Target, metalloproteinase inhibitor 2 from Austrofundulus limnaeus (possibly a single domain of it): MSSLEDLCNSEAVISVSVIGKKEVDNGAMIKYSVHAIQVYKGPVGGIDAVYSPLGCAVDLQADWTQYVITGGLEADGTVHITSCNFIKRWDELSDDELNLLKNYQNSCK

Starting design, a nanobody (VHH) of 114 residues: QVQLVESGGGLVQAGGSLRLSCAASGSISNVYMTGWYRQAPGKQRELVAAIFNFGSLYYADSVKGRFTLSRDNAKNTVYLQMNSLKPEDTAVYYCNVRGRGEYWGQGTQVTVSS

Folding the sequences together gives this model.
Amino acid sequence: MSSLEDLCNSEAVISVSVIGKKEVDNGAMIKYSVHAIQVYKGPVGGIDAVYSPLGCAVDLQADWTQYVITGGLEADGTVHITSCNFIKRWDELSDDELNLLKNYQNSCK
Amino acid sequence: QVQLVESGGGLVQAGGSLRLSCAASGSISNVYMTGWYRQAPGKQRELVAAIFNFGSLYYADSVKGRFTLSRDNAKNTVYLQMNSLKPEDTAVYYCNVRGRGEYWGQGTQVTVSS
Repeated sequence: MSSLEDLCNSEAVISVSVIGKKEVDNGAMIKYSVHAIQVYKGPVGGIDAVYSPLGCAVDLQADWTQYVITGGLEADGTVHITSCNFIKRWDELSDDELNLLKNYQNSCK
Repeated sequence: QVQLVESGGGLVQAGGSLRLSCAASGSISNVYMTGWYRQAPGKQRELVAAIFNFGSLYYADSVKGRFTLSRDNAKNTVYLQMNSLKPEDTAVYYCNVRGRGEYWGQGTQVTVSS
């Protein structure tokens, strides 16, 4: 699955710093508390957490490390992610990935 | 090797002000965060204030309205203006820069007497 296809098909495309990590929903989910840096696509009302099912092998560093992530939106505006989403540290993005992030919406047609 | 040099710490009475400076001696690639942590004796190091790529700011609740972070890109320097200081602000303050690499200053002591 290409990075362009993932960005185009995702309901959320965001850059966040991860502050905290906690199991919720009786251990079925991990809640990552975040500080939103940039919302390329996503809810208008701001983002303070992203959620991952426990079994999906997502493991974000909760030490203010910044990630670019893609995800789905729930009806209440919460962001859900899995290991199938684009998840990458900001400092590891290539120039091509940075350009794609800025411009991908022009190519989704 | 990039060096971060803090200055501006010291002893001040409660209600007073200090301005911390952090100057970088070189360039750091892909900087996404520049800020100040503090660590009081017996406590964990905590983020006090930061500026992120795209310009957003963070302040810890305990310092909002009293501390102001600013940056002078021409001088490669970030400042923390600390007003209305309280004894609980007493700590070693550390400059931190994150990008392609993570860098810390040596720390500067701030002591606020009652």

The site lay across the target's strand residues His35, Ile37, Gln38, Trp64 and Gln66, with Asp63 in a loop and Trp90 and Asp91 in a helix. From the binder's CDR2, Phe52, Phe54 and Tyr58 rested on this surface, while Asn53 hydrogen-bonded to Gln66. Tyr32 and Met33 of CDR1, Leu47 of the framework and Arg98 of CDR3 completed the interface. Numbering is sequential along each chain and follows no antibody scheme. All structures and effects on binding described here were computed, not measured.

The first variant, p.Tyr32Phe, reduced predicted binding. In CDR1, Tyr32 had lain against the target's Gln66, Trp90 and Asp91, and phenylalanine kept those contacts. Elsewhere, the binder's Arg98 gained a hydrogen bond to target Thr65 but came close to target Arg89. Repulsion between the two positive charges may have contributed, as may the loss of a hydroxyl beside polar neighbours.

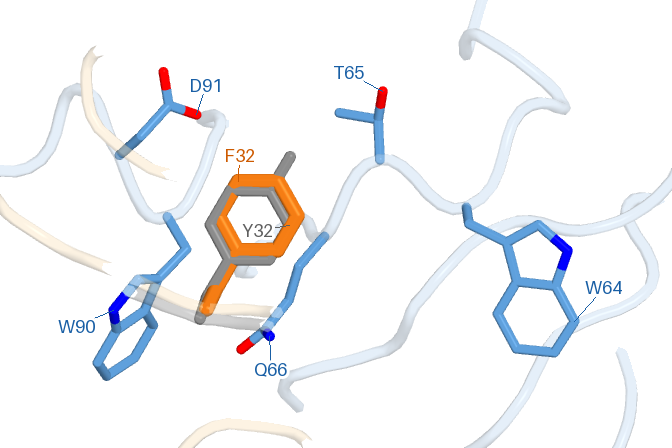
p.Tyr32Phe, with the old side chain in gray, the new one in orange, and target Trp64, Thr65, Gln66, Trp90 and Asp91 in blue. Dashes in these pictures mark polar contacts in a single prediction; some don't hold up in repeat predictions, and the text doesn't count them.

With p.Tyr58Met, predicted binding was greatly reduced. Tyr58 in CDR2 had packed against the target's His35 and Trp64, whereas the methionine variant could not be placed reliably. Methionine is hydrophobic but flexible, and it probably made a poor substitute for a flat ring meeting two other rings.

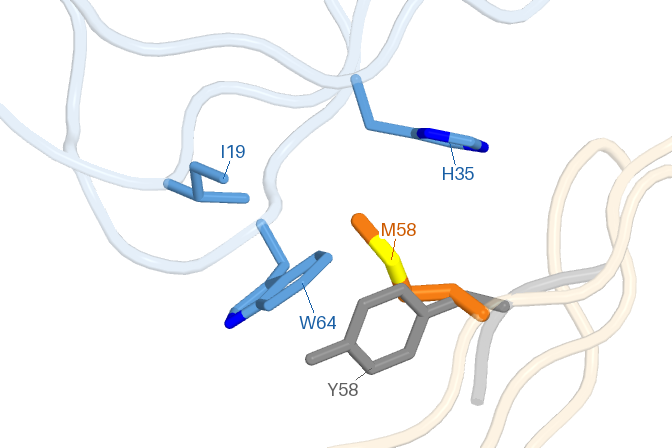
p.Tyr58Met beside target Ile19, His35 and Trp64.

The substitution p.Tyr58Asn was also expected to hurt badly. It put a short polar amide where the ring had met target His35 and Trp64, and the binding mode became uncertain. Asparagine can form hydrogen bonds, but it offers little surface to lay against a tryptophan.

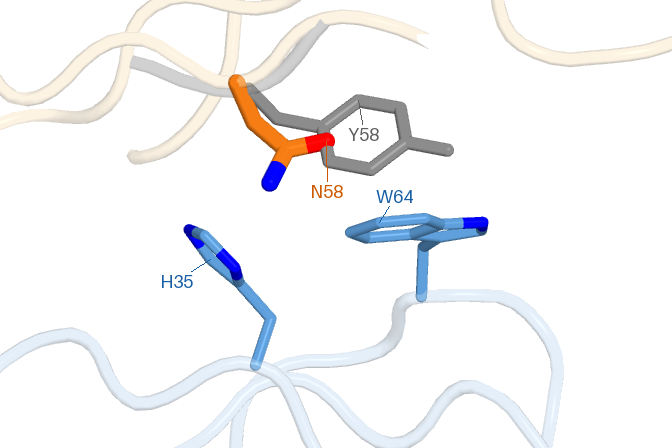
p.Tyr58Asn laid onto the earlier design's pose, with target His35 and Trp64.

For p.Tyr58Lys, predicted binding fell sharply. No dependable arrangement of the complex emerged, so there were no new contacts to inspect. Lysine has the length to reach the target's His35 and Trp64, but a mobile, charged chain apparently could not do the work of the ring.

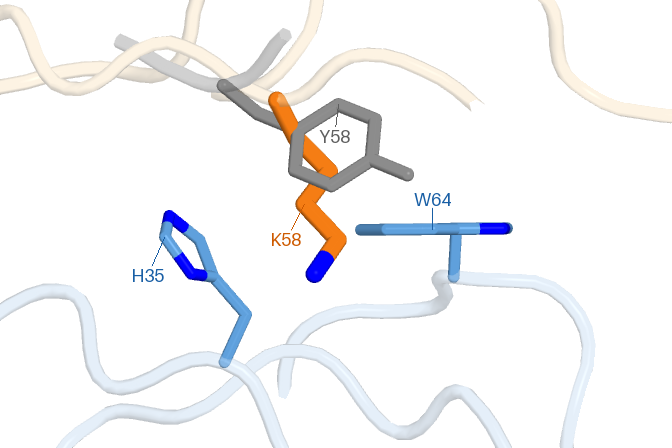
p.Tyr58Lys next to target His35 and Trp64.

Next, p.Ser56Leu reduced predicted binding. Ser56 in CDR2 had only grazed the target's His35, Ala36 and Ile37. Leucine packed against His35 and Ile37, and the binder gained a salt bridge from Arg98 to target Asp63 and a hydrogen bond from Asn30 to the backbone of target Leu93. However, the binder's Tyr58 lost its contact with His35, so the added bulk may have displaced a more useful interaction.

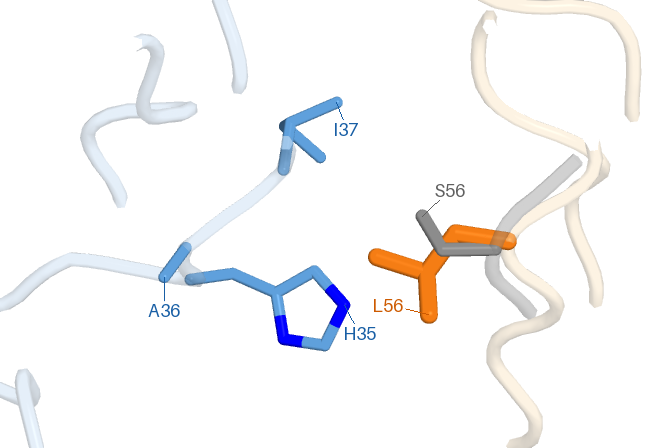
p.Ser56Leu with target His35, Ala36 and Ile37.

Predicted binding was essentially unchanged by p.Asn30His. Asn30 in CDR1 had made only a glancing contact with target Trp90, and histidine formed a hydrogen bond to target Asp95. A bond at the rim of an interface competes with water, which may explain why it added so little. The substitution was not kept.

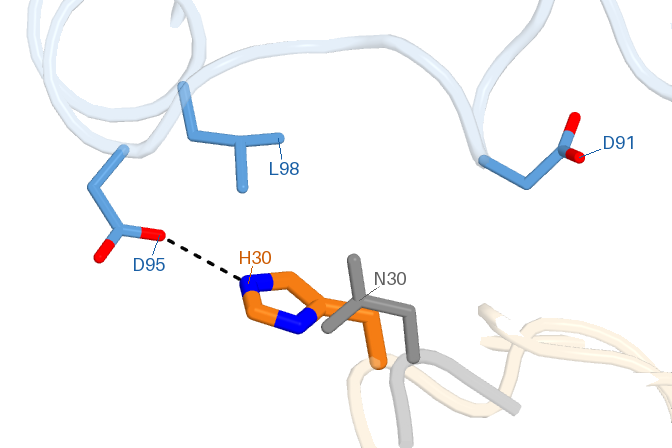
p.Asn30His near target Asp91, Asp95 and Leu98.

The substitution p.Ser56Asn improved predicted binding. Where serine had hardly reached the target, asparagine made a hydrogen bond to the backbone of target Ile37, and the binder's Tyr32 also gained contact with target Thr65. An amide is well suited to pairing with the exposed backbone of a strand, and this one seemed to do so without crowding its neighbours. This variant became the best design so far, and Asn56 was carried forward.

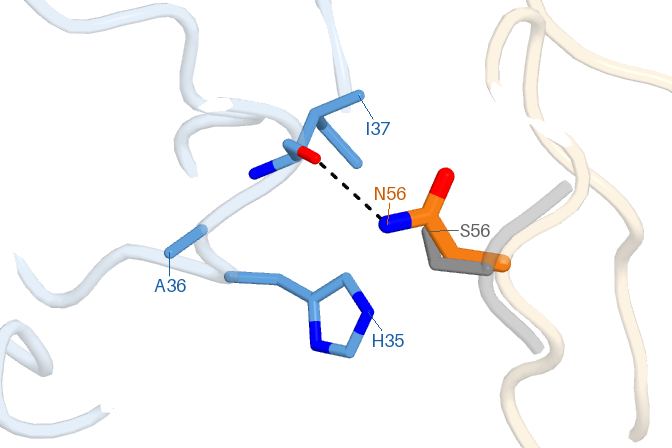
p.Ser56Asn alongside target His35, Ala36 and Ile37.

On that background, p.Phe54Ile greatly reduced predicted binding. Phe54 in CDR2 had touched the target's Ile37, Gln38 and Trp90, spanning strand and helix. With isoleucine, the position of the binder was no longer well defined. The shorter, branched side chain probably could not cover the same gap.

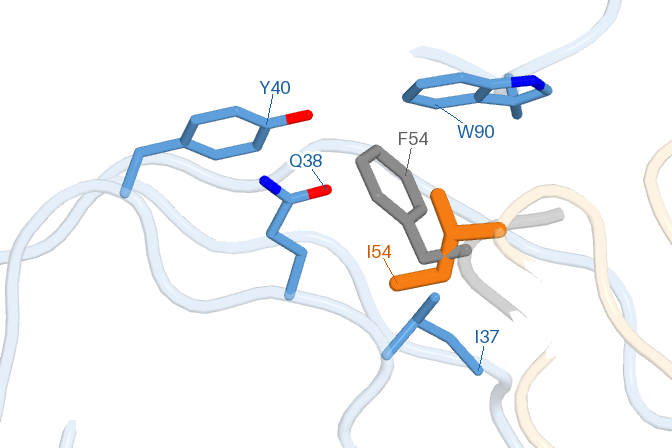
p.Phe54Ile among target Ile37, Gln38, Tyr40 and Trp90.

The variant p.Phe54Tyr was expected to hurt. Tyrosine kept the packing against target Ile37 and Gln38 and added a hydrogen bond to target Tyr40, but it lost contact with Trp90. Accommodating the hydroxyl may have drawn the ring away from the tryptophan, a loss that the new bond did not appear to repay.

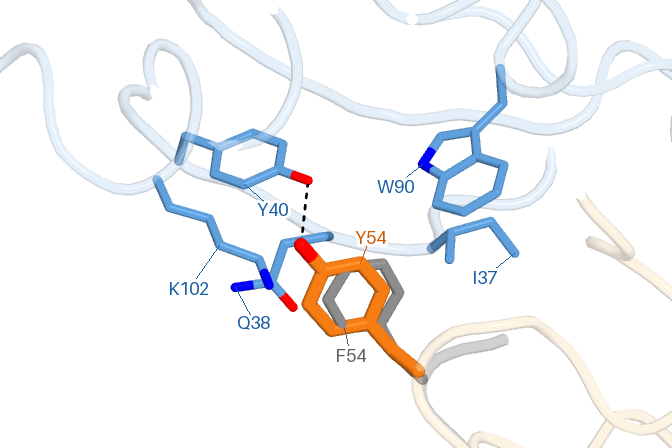
p.Phe54Tyr with target Ile37, Gln38, Tyr40, Trp90 and Lys102.

Predicted binding dropped steeply with p.Phe54Met. The ring's contacts with target Ile37, Gln38 and Trp90 gave way to a complex whose geometry could not be trusted. Since both aliphatic replacements fared much worse than tyrosine, this position seemed to depend on aromatic shape as well as hydrophobicity.

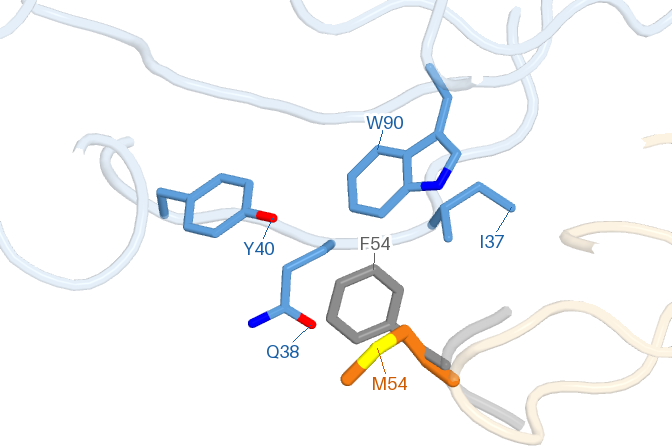
p.Phe54Met laid onto the earlier design's pose, with target Ile37, Gln38, Tyr40 and Trp90.

The substitution p.Tyr58Leu caused a large reduction in predicted binding. It too left the binder without a reliable placement. Leucine is nonpolar and less flexible than methionine, but it presumably lacked the broad face that tyrosine presented to target His35 and Trp64.

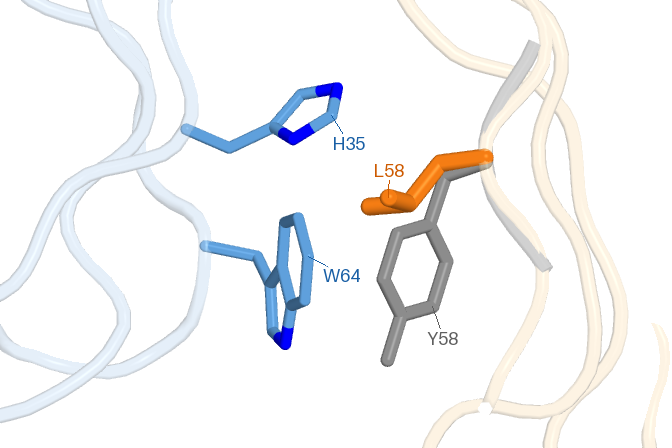
p.Tyr58Leu laid onto the earlier design's pose, with target His35 and Trp64.

Tried again with Asn56 present, p.Tyr32Phe reduced predicted binding, this time severely. Phenylalanine retained the contacts with target Thr65, Gln66, Trp90 and Asp91, and the binder's Asn30 gained a hydrogen bond to the backbone of target Leu93. Once more the binder's Arg98 approached target Arg89. That recurring pairing of like charges was a plausible cost, although the contacts did not explain why the penalty was larger here.

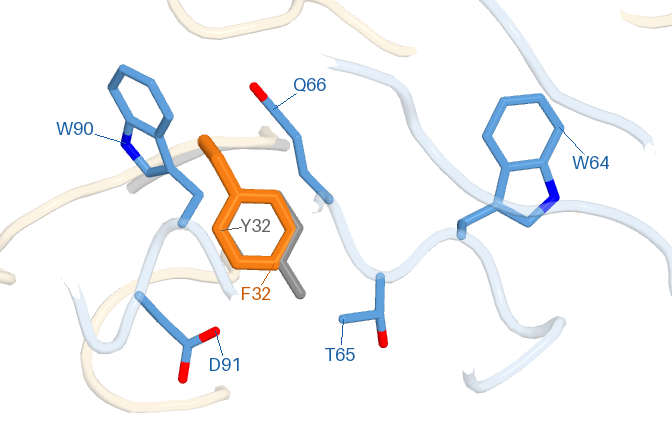
p.Tyr32Phe with target Trp64, Thr65, Gln66, Trp90 and Asp91.

The variant p.Gly55Asp was expected to help. Neither glycine nor aspartate at this CDR2 position made a stable contact with the target, and the changes appeared in other binder residues. Asn56 added hydrogen bonds to target His35 and the backbone of Ala36, and Phe52 reached target Ser17. Meanwhile, Tyr32 lost target Thr65 and Met33 lost target Trp64. Aspartate is less flexible than glycine and often fits turns, so it may have settled the loop into a better shape against the strand. The best design so far now carried both Asp55 and Asn56.

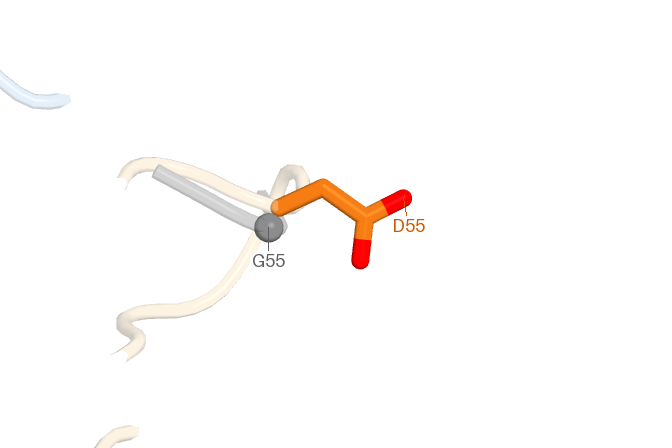
p.Gly55Asp, with no target residue close enough to be drawn.

Against this design, p.Asn56Tyr reduced predicted binding. Tyrosine still hydrogen-bonded to target His35 and packed against His35 and Ile37, but asparagine's bonds to the backbone of Ala36 and Ile37 were gone. The binder's Phe52 also lost contact with His35. As with leucine earlier, a larger side chain here seemed to gain packing at a neighbour's expense.

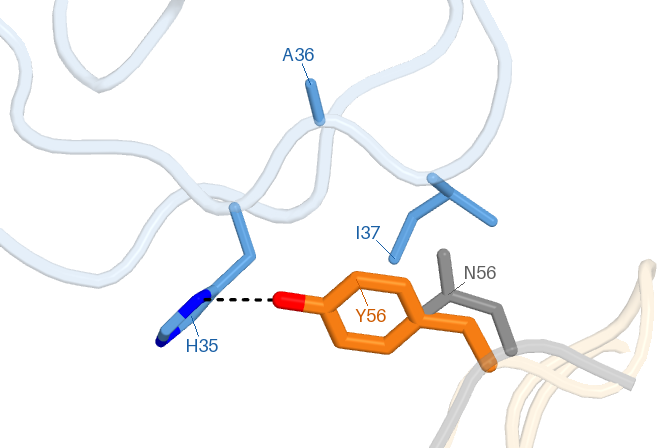
p.Asn56Tyr beside target His35, Ala36 and Ile37.

A repeat of p.Tyr58Asn, now with Asp55 and Asn56 in place, greatly reduced predicted binding. Again no convincing complex was obtained. The added hydrogen bonds along the target's strand were apparently not enough to hold the binder without the ring against target His35 and Trp64.

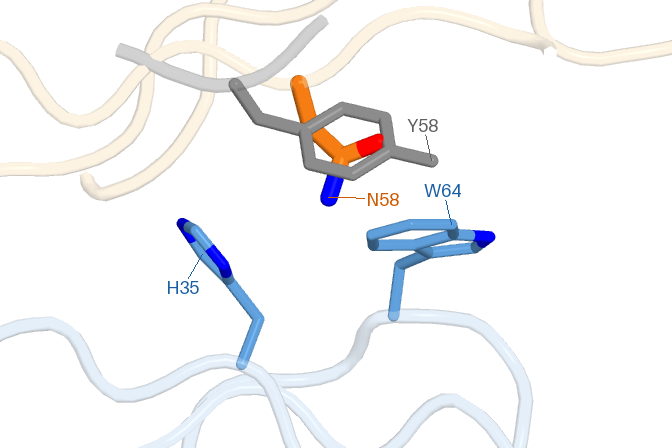
p.Tyr58Asn with target His35 and Trp64.

With p.Tyr58Val, the reduction in predicted binding was large. Valine still touched target His35 and Trp64, but other parts of CDR2 let go: Phe52 lost target His35, Asn53 lost its hydrogen bond to target Gln66, and Phe54 lost target Ile37. This suggested that the tyrosine helped to seat the whole loop, and that a smaller side chain could touch the same partners without providing that support.

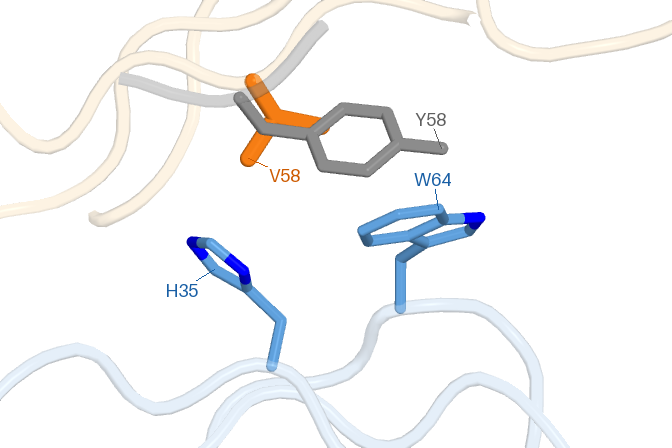
p.Tyr58Val against target His35 and Trp64.

In CDR3, p.Arg98Trp was expected to hurt considerably. Arg98 had hydrogen-bonded to the backbone of target Asp63, and with tryptophan the docking became uncertain. A bulky, rigid indole probably could not reproduce the reach of arginine, whose flexible chain carries several hydrogen-bond donors and a charge suited to an acidic neighbour.

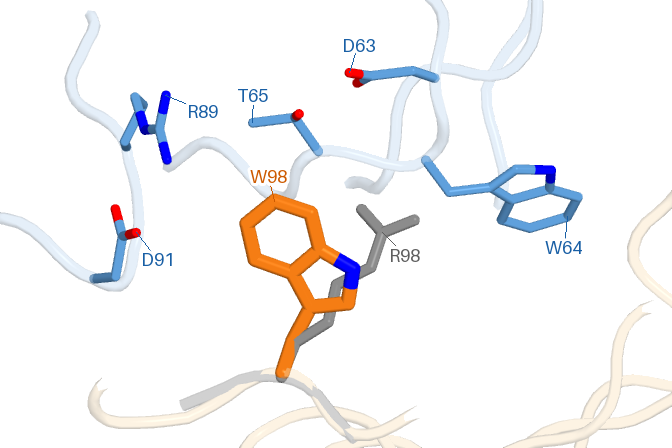
p.Arg98Trp laid onto the earlier design's pose, with target Asp63, Trp64, Thr65, Arg89 and Asp91.

Predicted binding was reduced by p.Asn56Ile. Isoleucine packed against target His35 and Ile37 but could make none of asparagine's side-chain hydrogen bonds. The binder's Met33 regained target Trp64, and the backbone of its Leu57 bonded to target His35, yet these gains did not compensate. Leucine, tyrosine and isoleucine all lacked bonds to the strand's backbone, which pointed to those bonds as the main value of position 56.

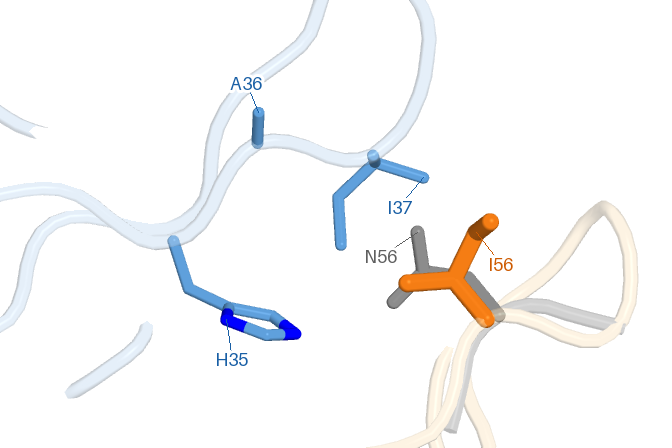
p.Asn56Ile next to target His35, Ala36 and Ile37.

The substitution p.Phe52Gly reduced predicted binding drastically. Phe52 in CDR2 had sat against the target's Ser17, His35, Ile37 and Trp64, and without it no credible binding mode remained. Removing the side chain probably left a cavity at the centre of the interface and may also have loosened the loop.

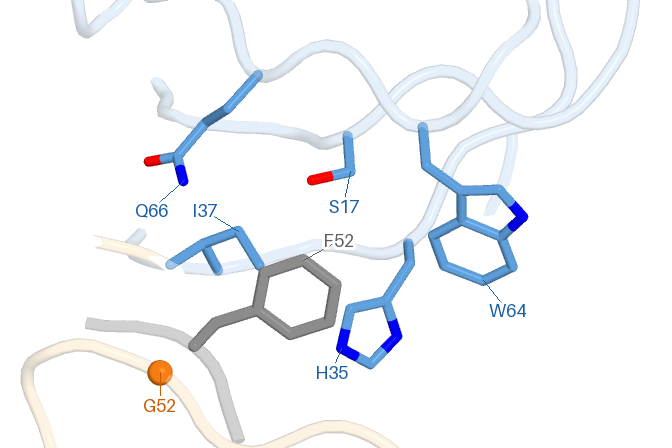
p.Phe52Gly laid onto the earlier design's pose, with target Ser17, His35, Ile37, Trp64 and Gln66.

The best design overall was p.Gly55Asp + p.Ser56Asn. Its predicted binding was greatly improved over the start, and its interface was modelled with confidence.

Final sequence: QVQLVESGGGLVQAGGSLRLSCAASGSISNVYMTGWYRQAPGKQRELVAAIFNFDNLYYADSVKGRFTLSRDNAKNTVYLQMNSLKPEDTAVYYCNVRGRGEYWGQGTQVTVSS

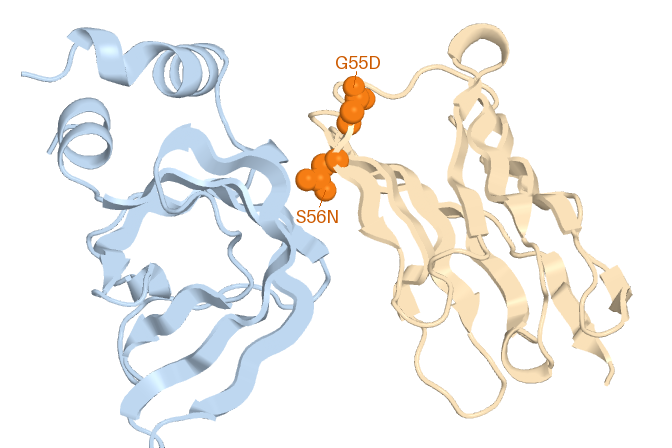
The whole final complex, with the target in pale blue, the binder in pale orange, and the side chains that differ from the start as orange spheres.

For this target, the predictions favored an interface carried by three aromatic rings in the binder's CDR2. Phe52 covered target Ser17, His35, Ile37 and Trp64, Phe54 linked target Ile37 and Gln38 to Trp90, and Tyr58 lay against target His35 and Trp64. Every non-aromatic replacement tried at these positions was expected to hurt greatly, and even an added hydroxyl at position 54 was unfavorable. No other ring was tried at 52 or 58.

Beside these rings, the predictions favored a compact amide at binder position 56, bonded to target His35 and the backbone of Ala36 and Ile37. Aspartate was preferred to glycine at 55, apparently for its effect on the loop. They also favored keeping tyrosine at 32, against target Gln66 and Trp90, and arginine at 98, reaching the backbone of target Asp63. The binder's Asn53 bonded to target Gln66 and its Leu47 packed against target Trp64, but neither was varied. The changes to avoid were removing a CDR2 ring, putting a bulky hydrophobic side chain at 56 or 98, and dropping the hydroxyl at 32, which twice brought the binder's Arg98 close to the target's Arg89.